Interviewer: The nanobody covers a patch of helices and loops on a DUF3795 domain-containing protein from a Candidatus Bathyarchaeota archaeon. Residues are numbered sequentially along each chain, without an antibody scheme.

The target is: MQVPGACGIICSECEAFKATKANDTEKLAELAKSWGNTENPLTAEDMRCNGCMSEIVFKNALNCGVRGCAKEHKVSHCGECSEFACQKLNDLWKGYKLNPSDMMKNLDKAQ

The starting nanobody is: QVQLQESGGGLVQAGGSLRLSCAASGSTLTYLYFDWDRQAPGKQRELVATINMPGIIRYADSVKGRFTISRDNAKNTVYLQMNSLKPEDTAVYYCNAGVGDHPEDYEDYWGQGTQVTVSS

Modelled complex:
Amino acid sequence: MQVPGACGIICSECEAFKATKANDTEKLAELAKSWGNTENPLTAEDMRCNGCMSEIVFKNALNCGVRGCAKEHKVSHCGECSEFACQKLNDLWKGYKLNPSDMMKNLDKAQ
Amino acid sequence: QVQLQESGGGLVQAGGSLRLSCAASGSTLTYLYFDWDRQAPGKQRELVATINMPGIIRYADSVKGRFTISRDNAKNTVYLQMNSLKPEDTAVYYCNAGVGDHPEDYEDYWGQGTQVTVSS
Repeated sequence: MQVPGACGIICSECEAFKATKANDTEKLAELAKSWGNTENPLTAEDMRCNGCMSEIVFKNALNCGVRGCAKEHKVSHCGECSEFACQKLNDLWKGYKLNPSDMMKNLDKAQ
Repeated sequence: QVQLQESGGGLVQAGGSLRLSCAASGSTLTYLYFDWDRQAPGKQRELVATINMPGIIRYADSVKGRFTISRDNAKNTVYLQMNSLKPEDTAVYYCNAGVGDHPEDYEDYWGQGTQVTVSS
């Protein structure tokens, strides 16, 4: 079952999400090394994520503007928003180097 | 300040391989993505490969199956393994990184580039 995040990333296919559901602390620590850097490291606990719209999320998602906006509008993801493909969402896609066509497909399929 | 240092470029025969490296230093913020871009003389810079913090990798169609991007976070280094090189892969290859705690508010940094020349 796919669990899309607010922005179109498929959270259920994310290694951090899967490691969290399995309570695989060793895998979470490996992911923290992969996603962090030696000058500002992430911890295994920073990586825990039950999906970006849940209450337990990857550390940086706590202040994600797209996630916050989706929660404020009480939608499951941006595909359910009447202002879909807004600037906030496009900026997020650019910053993660995500393919907008793939993200749009993921958000349409979740409905 | 963030610094990116590329290495591994050079002259290689068609069909050969090279491995590019990009060592990153100087950031106290999260690296959101690393990519390799290339620019041939008289052409626009184009994305070759990217790896981002969620772990999503993208390749230009022209290099799929031949190039592999990877990251060693312990060394804070990104690699581009280039196999089955063709003369059209000749370009200056640049490492680029986005740095920030949020993808909508980041700064990008560029290395100086490393020349890759593929002879026929």

How do they meet?

Designer: The target presents aromatic Trp35 and Tyr96, with Gly95 and charged Lys97 flanking the tyrosine. All three of the binder's CDR loops reach this surface. The structures, and every verdict on binding, come from computation rather than measurement.

Interviewer: What does Leu29Met do in CDR1?

Designer: It is predicted to be harmless, with no real gain. Leucine grazes target Asn37, while methionine hydrogen-bonds to it through the backbone, which needs no particular side chain. We keep the starting design.

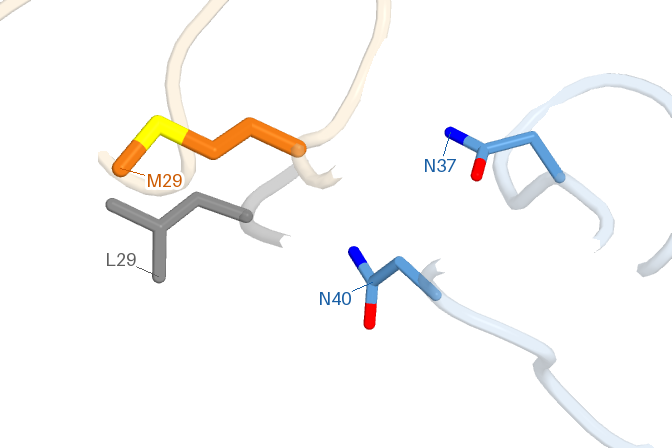
Leu29Met near target Asn37 and Asn40, with the old side chain gray, the new one orange and target residues blue. The close-ups each come from a single predicted structure, whose polar contacts are dashed; some don't hold up in repeat predictions, and the text doesn't count them.

Interviewer: What about Tyr33Val, Ile56Leu, Asp101Asn and Pro103Gln together?

Designer: Computed binding goes down sharply. Originally, Tyr33 lies against target Gly95 and Lys97, Ile56 against Leu98, and Pro103 against Leu92, Gly95 and Tyr96, while Asp101 hardly reaches the target. The variant has no reliable placement, and no single mutation can be blamed.

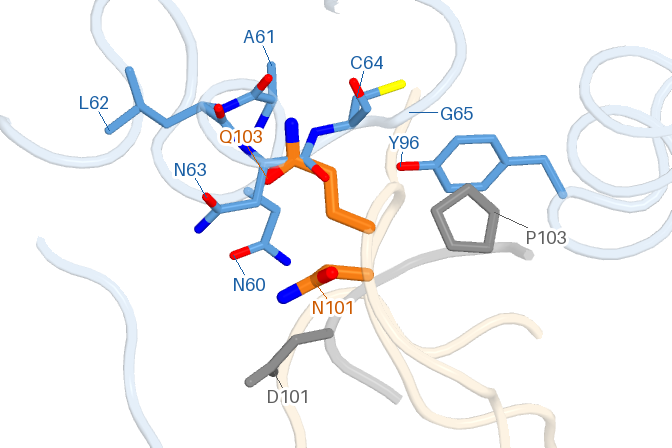
Pro103Gln and Asp101Asn laid onto the earlier pose, near target Asn60 through Gly65 and Tyr96.

Interviewer: And Arg58Gly, in CDR2?

Designer: It is predicted to diminish binding. The arginine hydrogen-bonds to the backbone of target Lys97 and rests on Asn99. Glycine has no side chain for either job, which may be why the model cannot settle on a pose. Arginine stays.

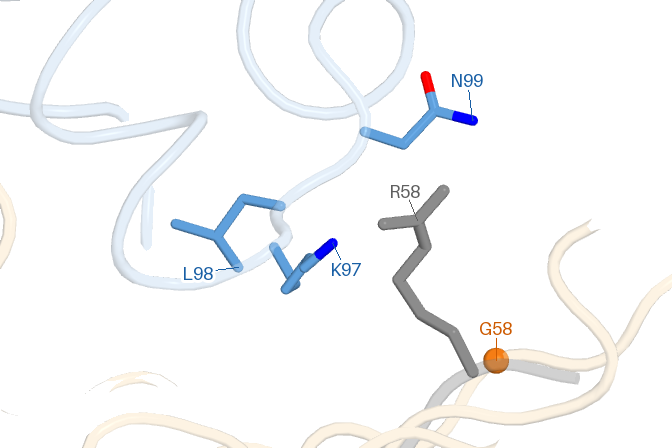
Arg58Gly beside target Lys97, Leu98 and Asn99.

Interviewer: How does Asp101Asn fare alone?

Designer: It is expected to enhance affinity. In CDR3, aspartate only brushes target Asn60, whereas asparagine hydrogen-bonds to target Asn37. The amide can donate hydrogen bonds and removes a negative charge near target Glu39, and either could help. This becomes the working design.

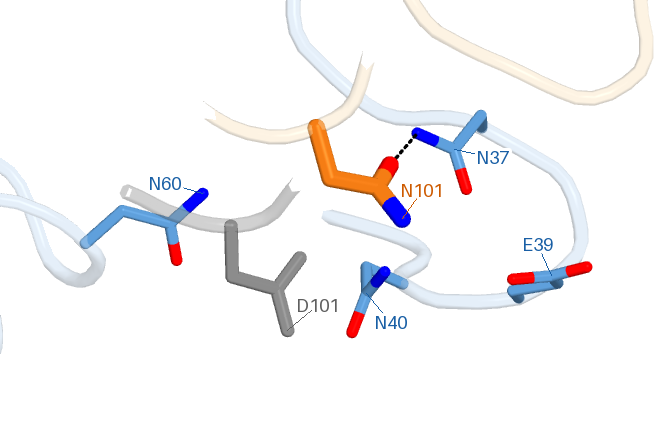
Asp101Asn with target Asn37, Glu39, Asn40 and Asn60.

Interviewer: What happens with Pro103Gly, also in CDR3?

Designer: Computed binding holds about steady. Proline sits against target Leu92, Gly95 and Tyr96, with a backbone hydrogen bond to Gly95. Glycine makes only faint contact, and binder Glu104 loses its packing on target Asp91. The contacts don't explain why this costs so little. We retain proline.

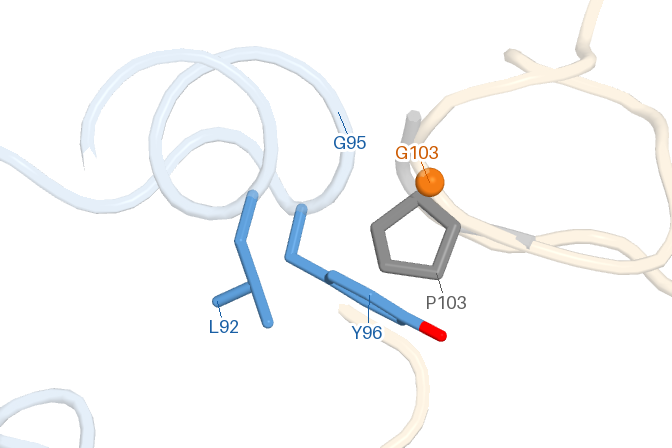
Pro103Gly opposite target Leu92, Gly95 and Tyr96.

Interviewer: Take Thr28His, Asn52Ala, Pro54Ser and Asn101Val as a set.

Designer: They are predicted to destabilize the complex severely. In the working design, Thr28 is marginal, but Asn52 hydrogen-bonds to the backbone of target Tyr96, Pro54 lies on Trp35 and Tyr96, and Asn101 bonds to Asn37. Alanine and valine cannot make those side-chain bonds, and serine offers less nonpolar surface. No trustworthy pose emerges, and the causes can't be separated.

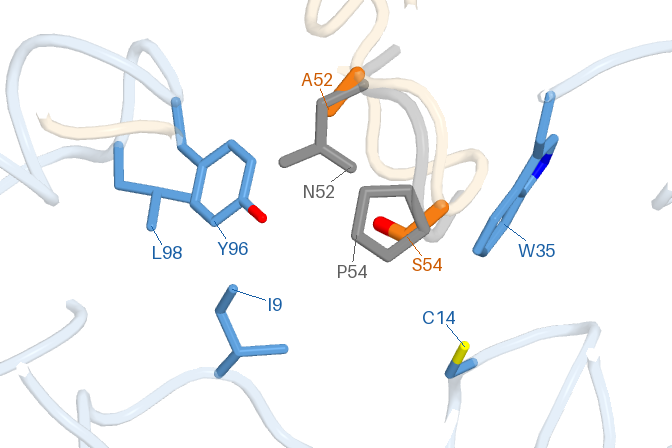
Pro54Ser and Asn52Ala among target Ile9, Cys14, Trp35, Tyr96 and Leu98.

Interviewer: What about Pro54Asp by itself?

Designer: It is predicted to be very harmful. Besides touching both aromatic rings, this CDR2 proline makes a backbone-to-backbone hydrogen bond with target Glu15. The aspartate variant can't be placed with confidence. A charge is probably costly in such nonpolar surroundings, so proline remains.

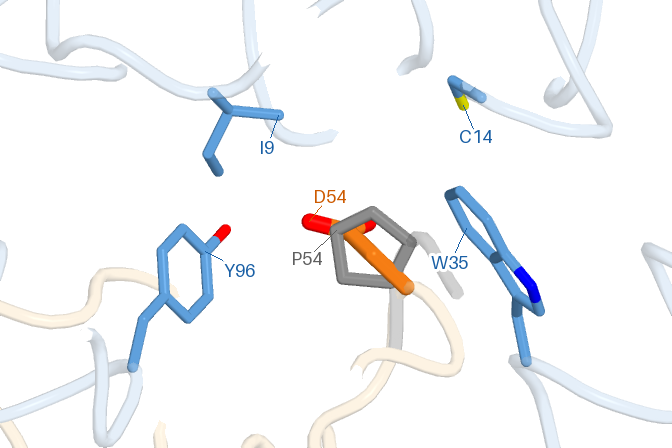
Pro54Asp with target Ile9, Cys14, Trp35 and Tyr96.

Interviewer: How does Leu29Lys turn out?

Designer: Computed binding goes up. Leucine skims target Asn37 and Glu39, while lysine packs against Glu39. A positive charge plausibly suits that acidic neighbor, although no salt bridge appears. Binder Asn73, in the framework, also gains a hydrogen bond to target Glu30. Lys29 joins Asn101 in the working design.

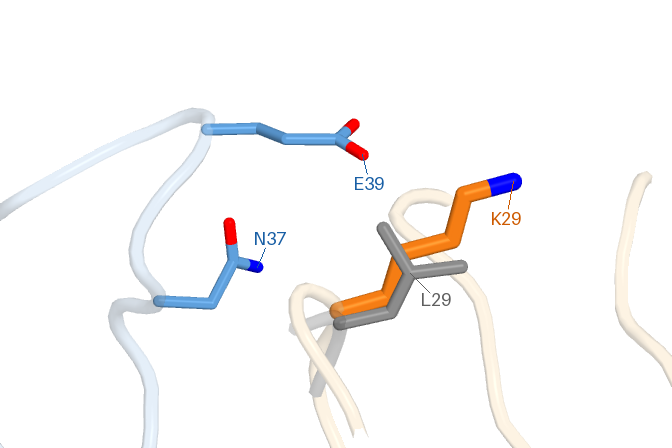
Leu29Lys next to target Asn37 and Glu39.

Interviewer: And Tyr106Phe, in CDR3?

Designer: Expected affinity is essentially unchanged. Tyrosine rests on target Gly95, and phenylalanine on both Gly95 and Lys94. The hydroxyl seems dispensable in this design, but removing it earns nothing, so tyrosine stays.

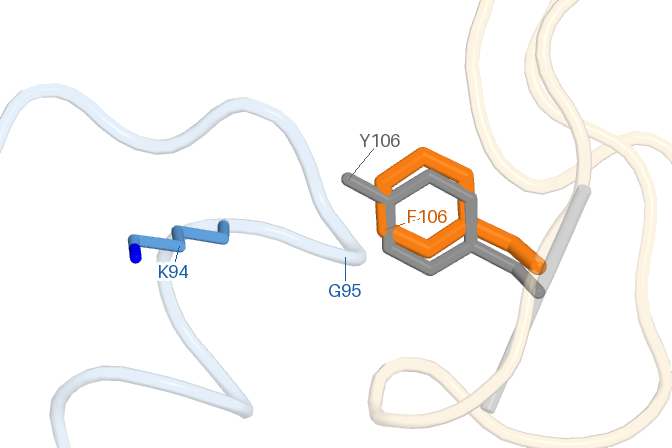
Tyr106Phe against target Lys94 and Gly95.

Interviewer: What comes of combining Thr28Gln, Leu32Lys, Met53Val and Arg58Ser?

Designer: The combination is expected to reduce affinity greatly. Thr28 now hydrogen-bonds to target Glu39, Leu32 and Met53 cover Tyr96, Met53 also meets Trp35, and Arg58 holds the Lys97 backbone. The replacements have no dependable pose. Putting charge beside the aromatic patch and shortening two contacting side chains could all contribute.

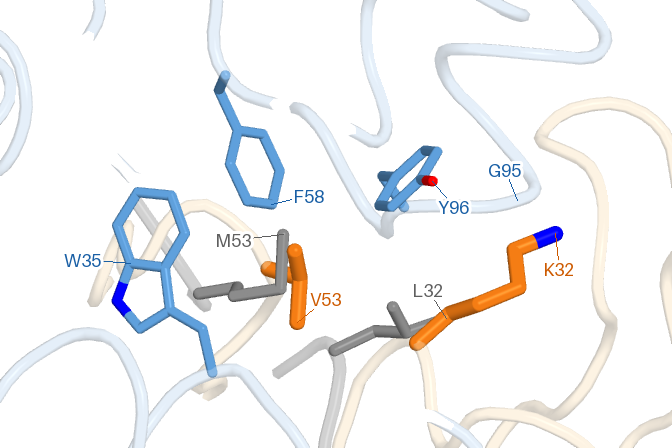
Met53Val and Leu32Lys near target Trp35, Phe58, Gly95 and Tyr96.

Interviewer: What does Thr30Leu do in CDR1?

Designer: It is predicted to destabilize the complex. Threonine packs on target Trp35 and hydrogen-bonds to its backbone and to Asn37. Leucine has no hydroxyl and only loosely touches these and nearby residues. Other contacts reshuffle, and binder Thr28 loses its bond to target Glu39. We keep threonine.

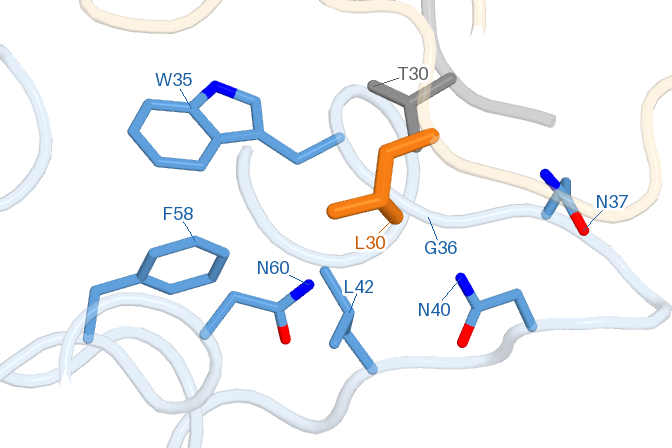
Thr30Leu among target Trp35, Gly36, Asn37, Asn40, Leu42, Phe58 and Asn60.

Interviewer: And Gly55Arg, in CDR2?

Designer: Computed binding goes down. Glycine scarcely meets target Glu15, and arginine adds a hydrogen bond to target Ser34. However, binder Pro54 loses its backbone bond to Glu15, Thr30 its packing on Trp35, and Ile56 its contact with Glu13. The bulk seems to unsettle more than it adds, so glycine stays.

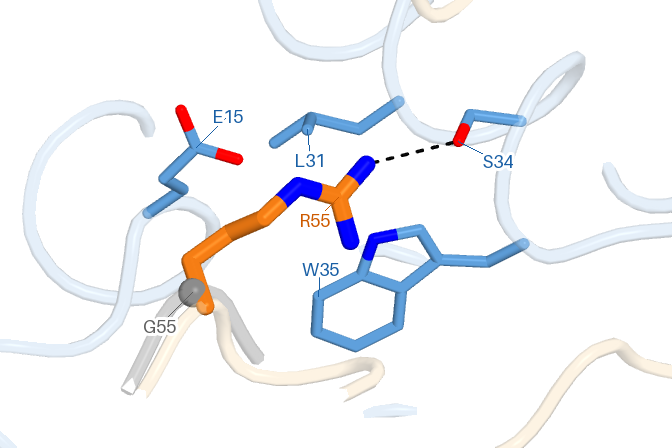
Gly55Arg with target Glu15, Leu31, Ser34 and Trp35.

Interviewer: What about Thr30Val?

Designer: This is predicted to be harmful. Valine has nearly threonine's shape, yet it makes only glancing contact with target Trp35 and Asn37, and binder Asn73 loses its bond to target Glu30. Together with the leucine result, this suggests that the hydroxyl is what matters. The working design stands.

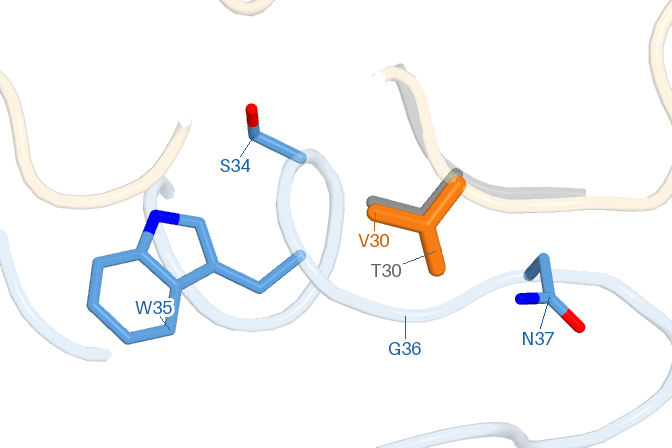
Thr30Val beside target Ser34, Trp35, Gly36 and Asn37.

Interviewer: How does Met53Phe fare in CDR2?

Designer: It is predicted to diminish binding drastically. Both side chains lie on target Trp35 and Tyr96, and phenylalanine also reaches target Phe58. But the backbone bond from position 53 to Trp35 disappears, as do binder Thr30's hold on Trp35 and Pro54's bond to Glu15. The rigid ring probably pushes its neighbors out of place, so flexible methionine is retained.

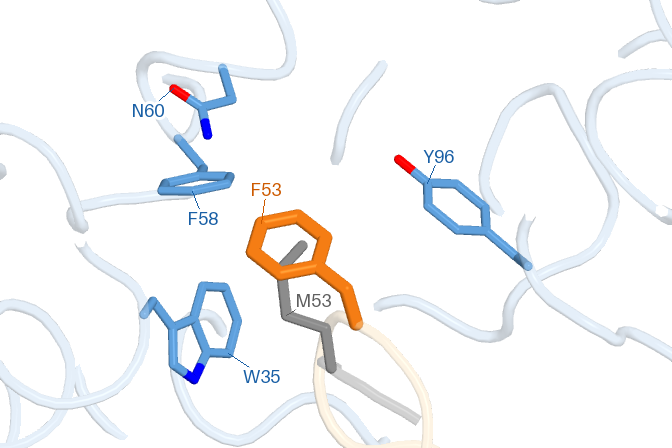
Met53Phe amid target Trp35, Phe58, Asn60 and Tyr96.

Interviewer: Consider Thr28Asn, Gly55Pro, Asn101Arg and Tyr106Ser together.

Designer: Computed binding goes down a long way. The pose shifts, and Pro55 nestles against target Trp35 and surrounding residues that glycine never engaged. Position 28 trades its bond to target Glu39 for one to Thr38, and Ser106 bonds to the Gly95 backbone where tyrosine packed. Arg101 finds no lasting partner in place of Asn37 and Glu39, and binder Thr30 loses both its hydrogen bonds. The new packing apparently cannot replace that network, and we adopt none of these mutations.

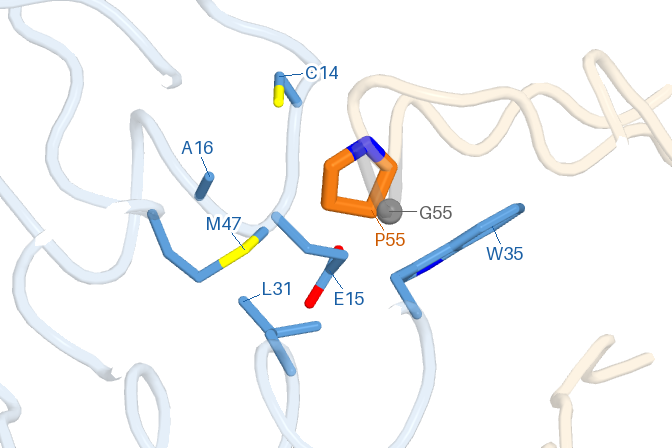
Gly55Pro, with the old binder laid onto the new pose, near target Cys14, Glu15, Ala16, Leu31, Trp35 and Met47.

Interviewer: And Thr28Asn with Leu32Ile, Gly55Asn and Pro103Lys?

Designer: That set is expected to reduce affinity steeply. It alters Thr28's bond to target Glu39, the packing of Leu32 and Pro103 around Tyr96, and the glycine near Glu15. The variant's position is too uncertain to read new contacts or single out a cause, and it is set aside.

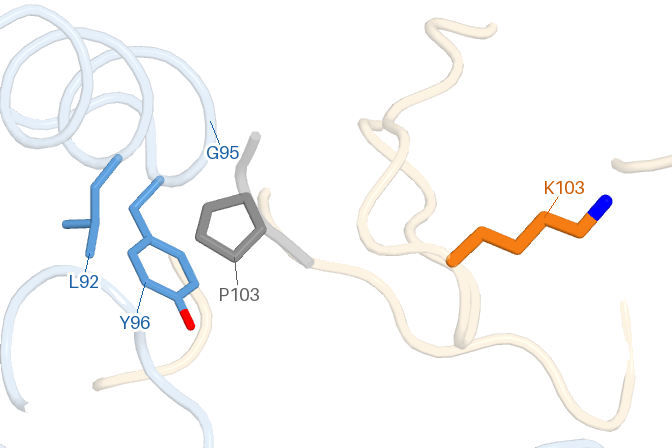
Pro103Lys laid onto the earlier pose, by target Leu92, Gly95 and Tyr96.

Interviewer: What about Tyr33Ser, Asp35Ile, Pro54Phe and Asp108Glu?

Designer: Together they are predicted to boost binding. Phe54 keeps proline's contacts with target Cys14 and Trp35 and its backbone bond to Glu15, and adds Ile9 and Tyr96, a good chemical match for a nonpolar ring. Ser33 gives up tyrosine's contact with target Gly95 but still touches Lys97.

Binder Ile35 also packs on Lys97, without aspartate's salt bridge. That bridge now comes from Glu108 in CDR3, where the shorter aspartate had no stable contact, and binder Tyr106 gains a hydrogen bond to the same lysine. No mutation can take sole credit, and all four enter the working design.

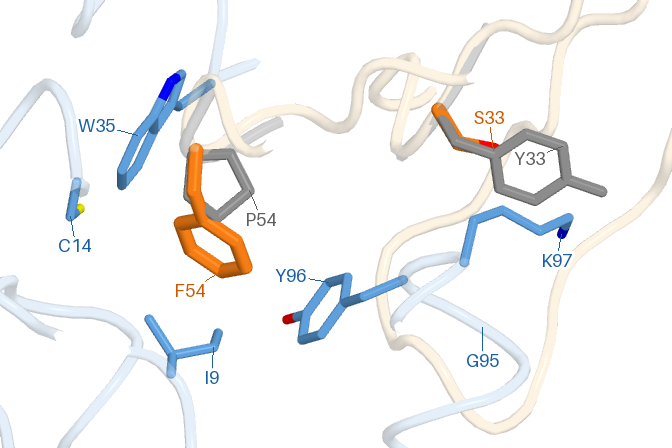
Pro54Phe and Tyr33Ser with target Ile9, Cys14, Trp35, Gly95, Tyr96 and Lys97.

Interviewer: Which design is best overall?

Designer: That one, carrying Leu29Lys, Tyr33Ser, Asp35Ile, Pro54Phe, Asp101Asn and Asp108Glu. Its computed binding is far above that of the start, and its interface is predicted with confidence.

Its sequence is: QVQLQESGGGLVQAGGSLRLSCAASGSTKTYLSFIWDRQAPGKQRELVATINMFGIIRYADSVKGRFTISRDNAKNTVYLQMNSLKPEDTAVYYCNAGVGNHPEDYEEYWGQGTQVTVSS

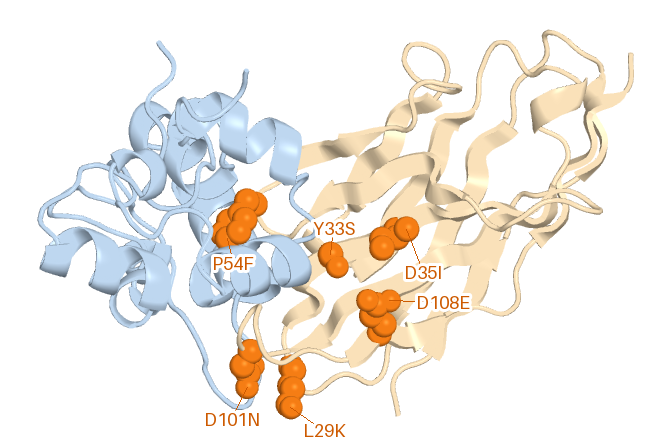
The whole final complex, with the target pale blue, the binder pale orange and side chains that differ from the start as orange spheres.

Interviewer: So what does this target want from a binder?

Designer: The predictions favor nonpolar cover over target Trp35 and Tyr96, supplied by binder Leu32, flexible Met53 and Phe54. Hydrogen bonds surround it: binder Thr30 to the Trp35 backbone and Asn37, Asn52 to the Tyr96 backbone, and position 54's backbone to Glu15. Near target Asn37 and Glu39, they favor a neutral amide at binder position 101 and lysine at 29. Target Lys97 has an acidic partner in both the starting and best designs, and binder Arg58 beside it is worth keeping. Glycine at 103 and phenylalanine at 106 each appear tolerated in the designs where they occur.

The predictions argue against aspartate at binder position 54, phenylalanine at 53, arginine at 55, glycine at 58 and nonpolar replacements for Thr30. Above all, they disfavor gaining a contact at the expense of the hydrogen bonds around target Trp35 and Glu15.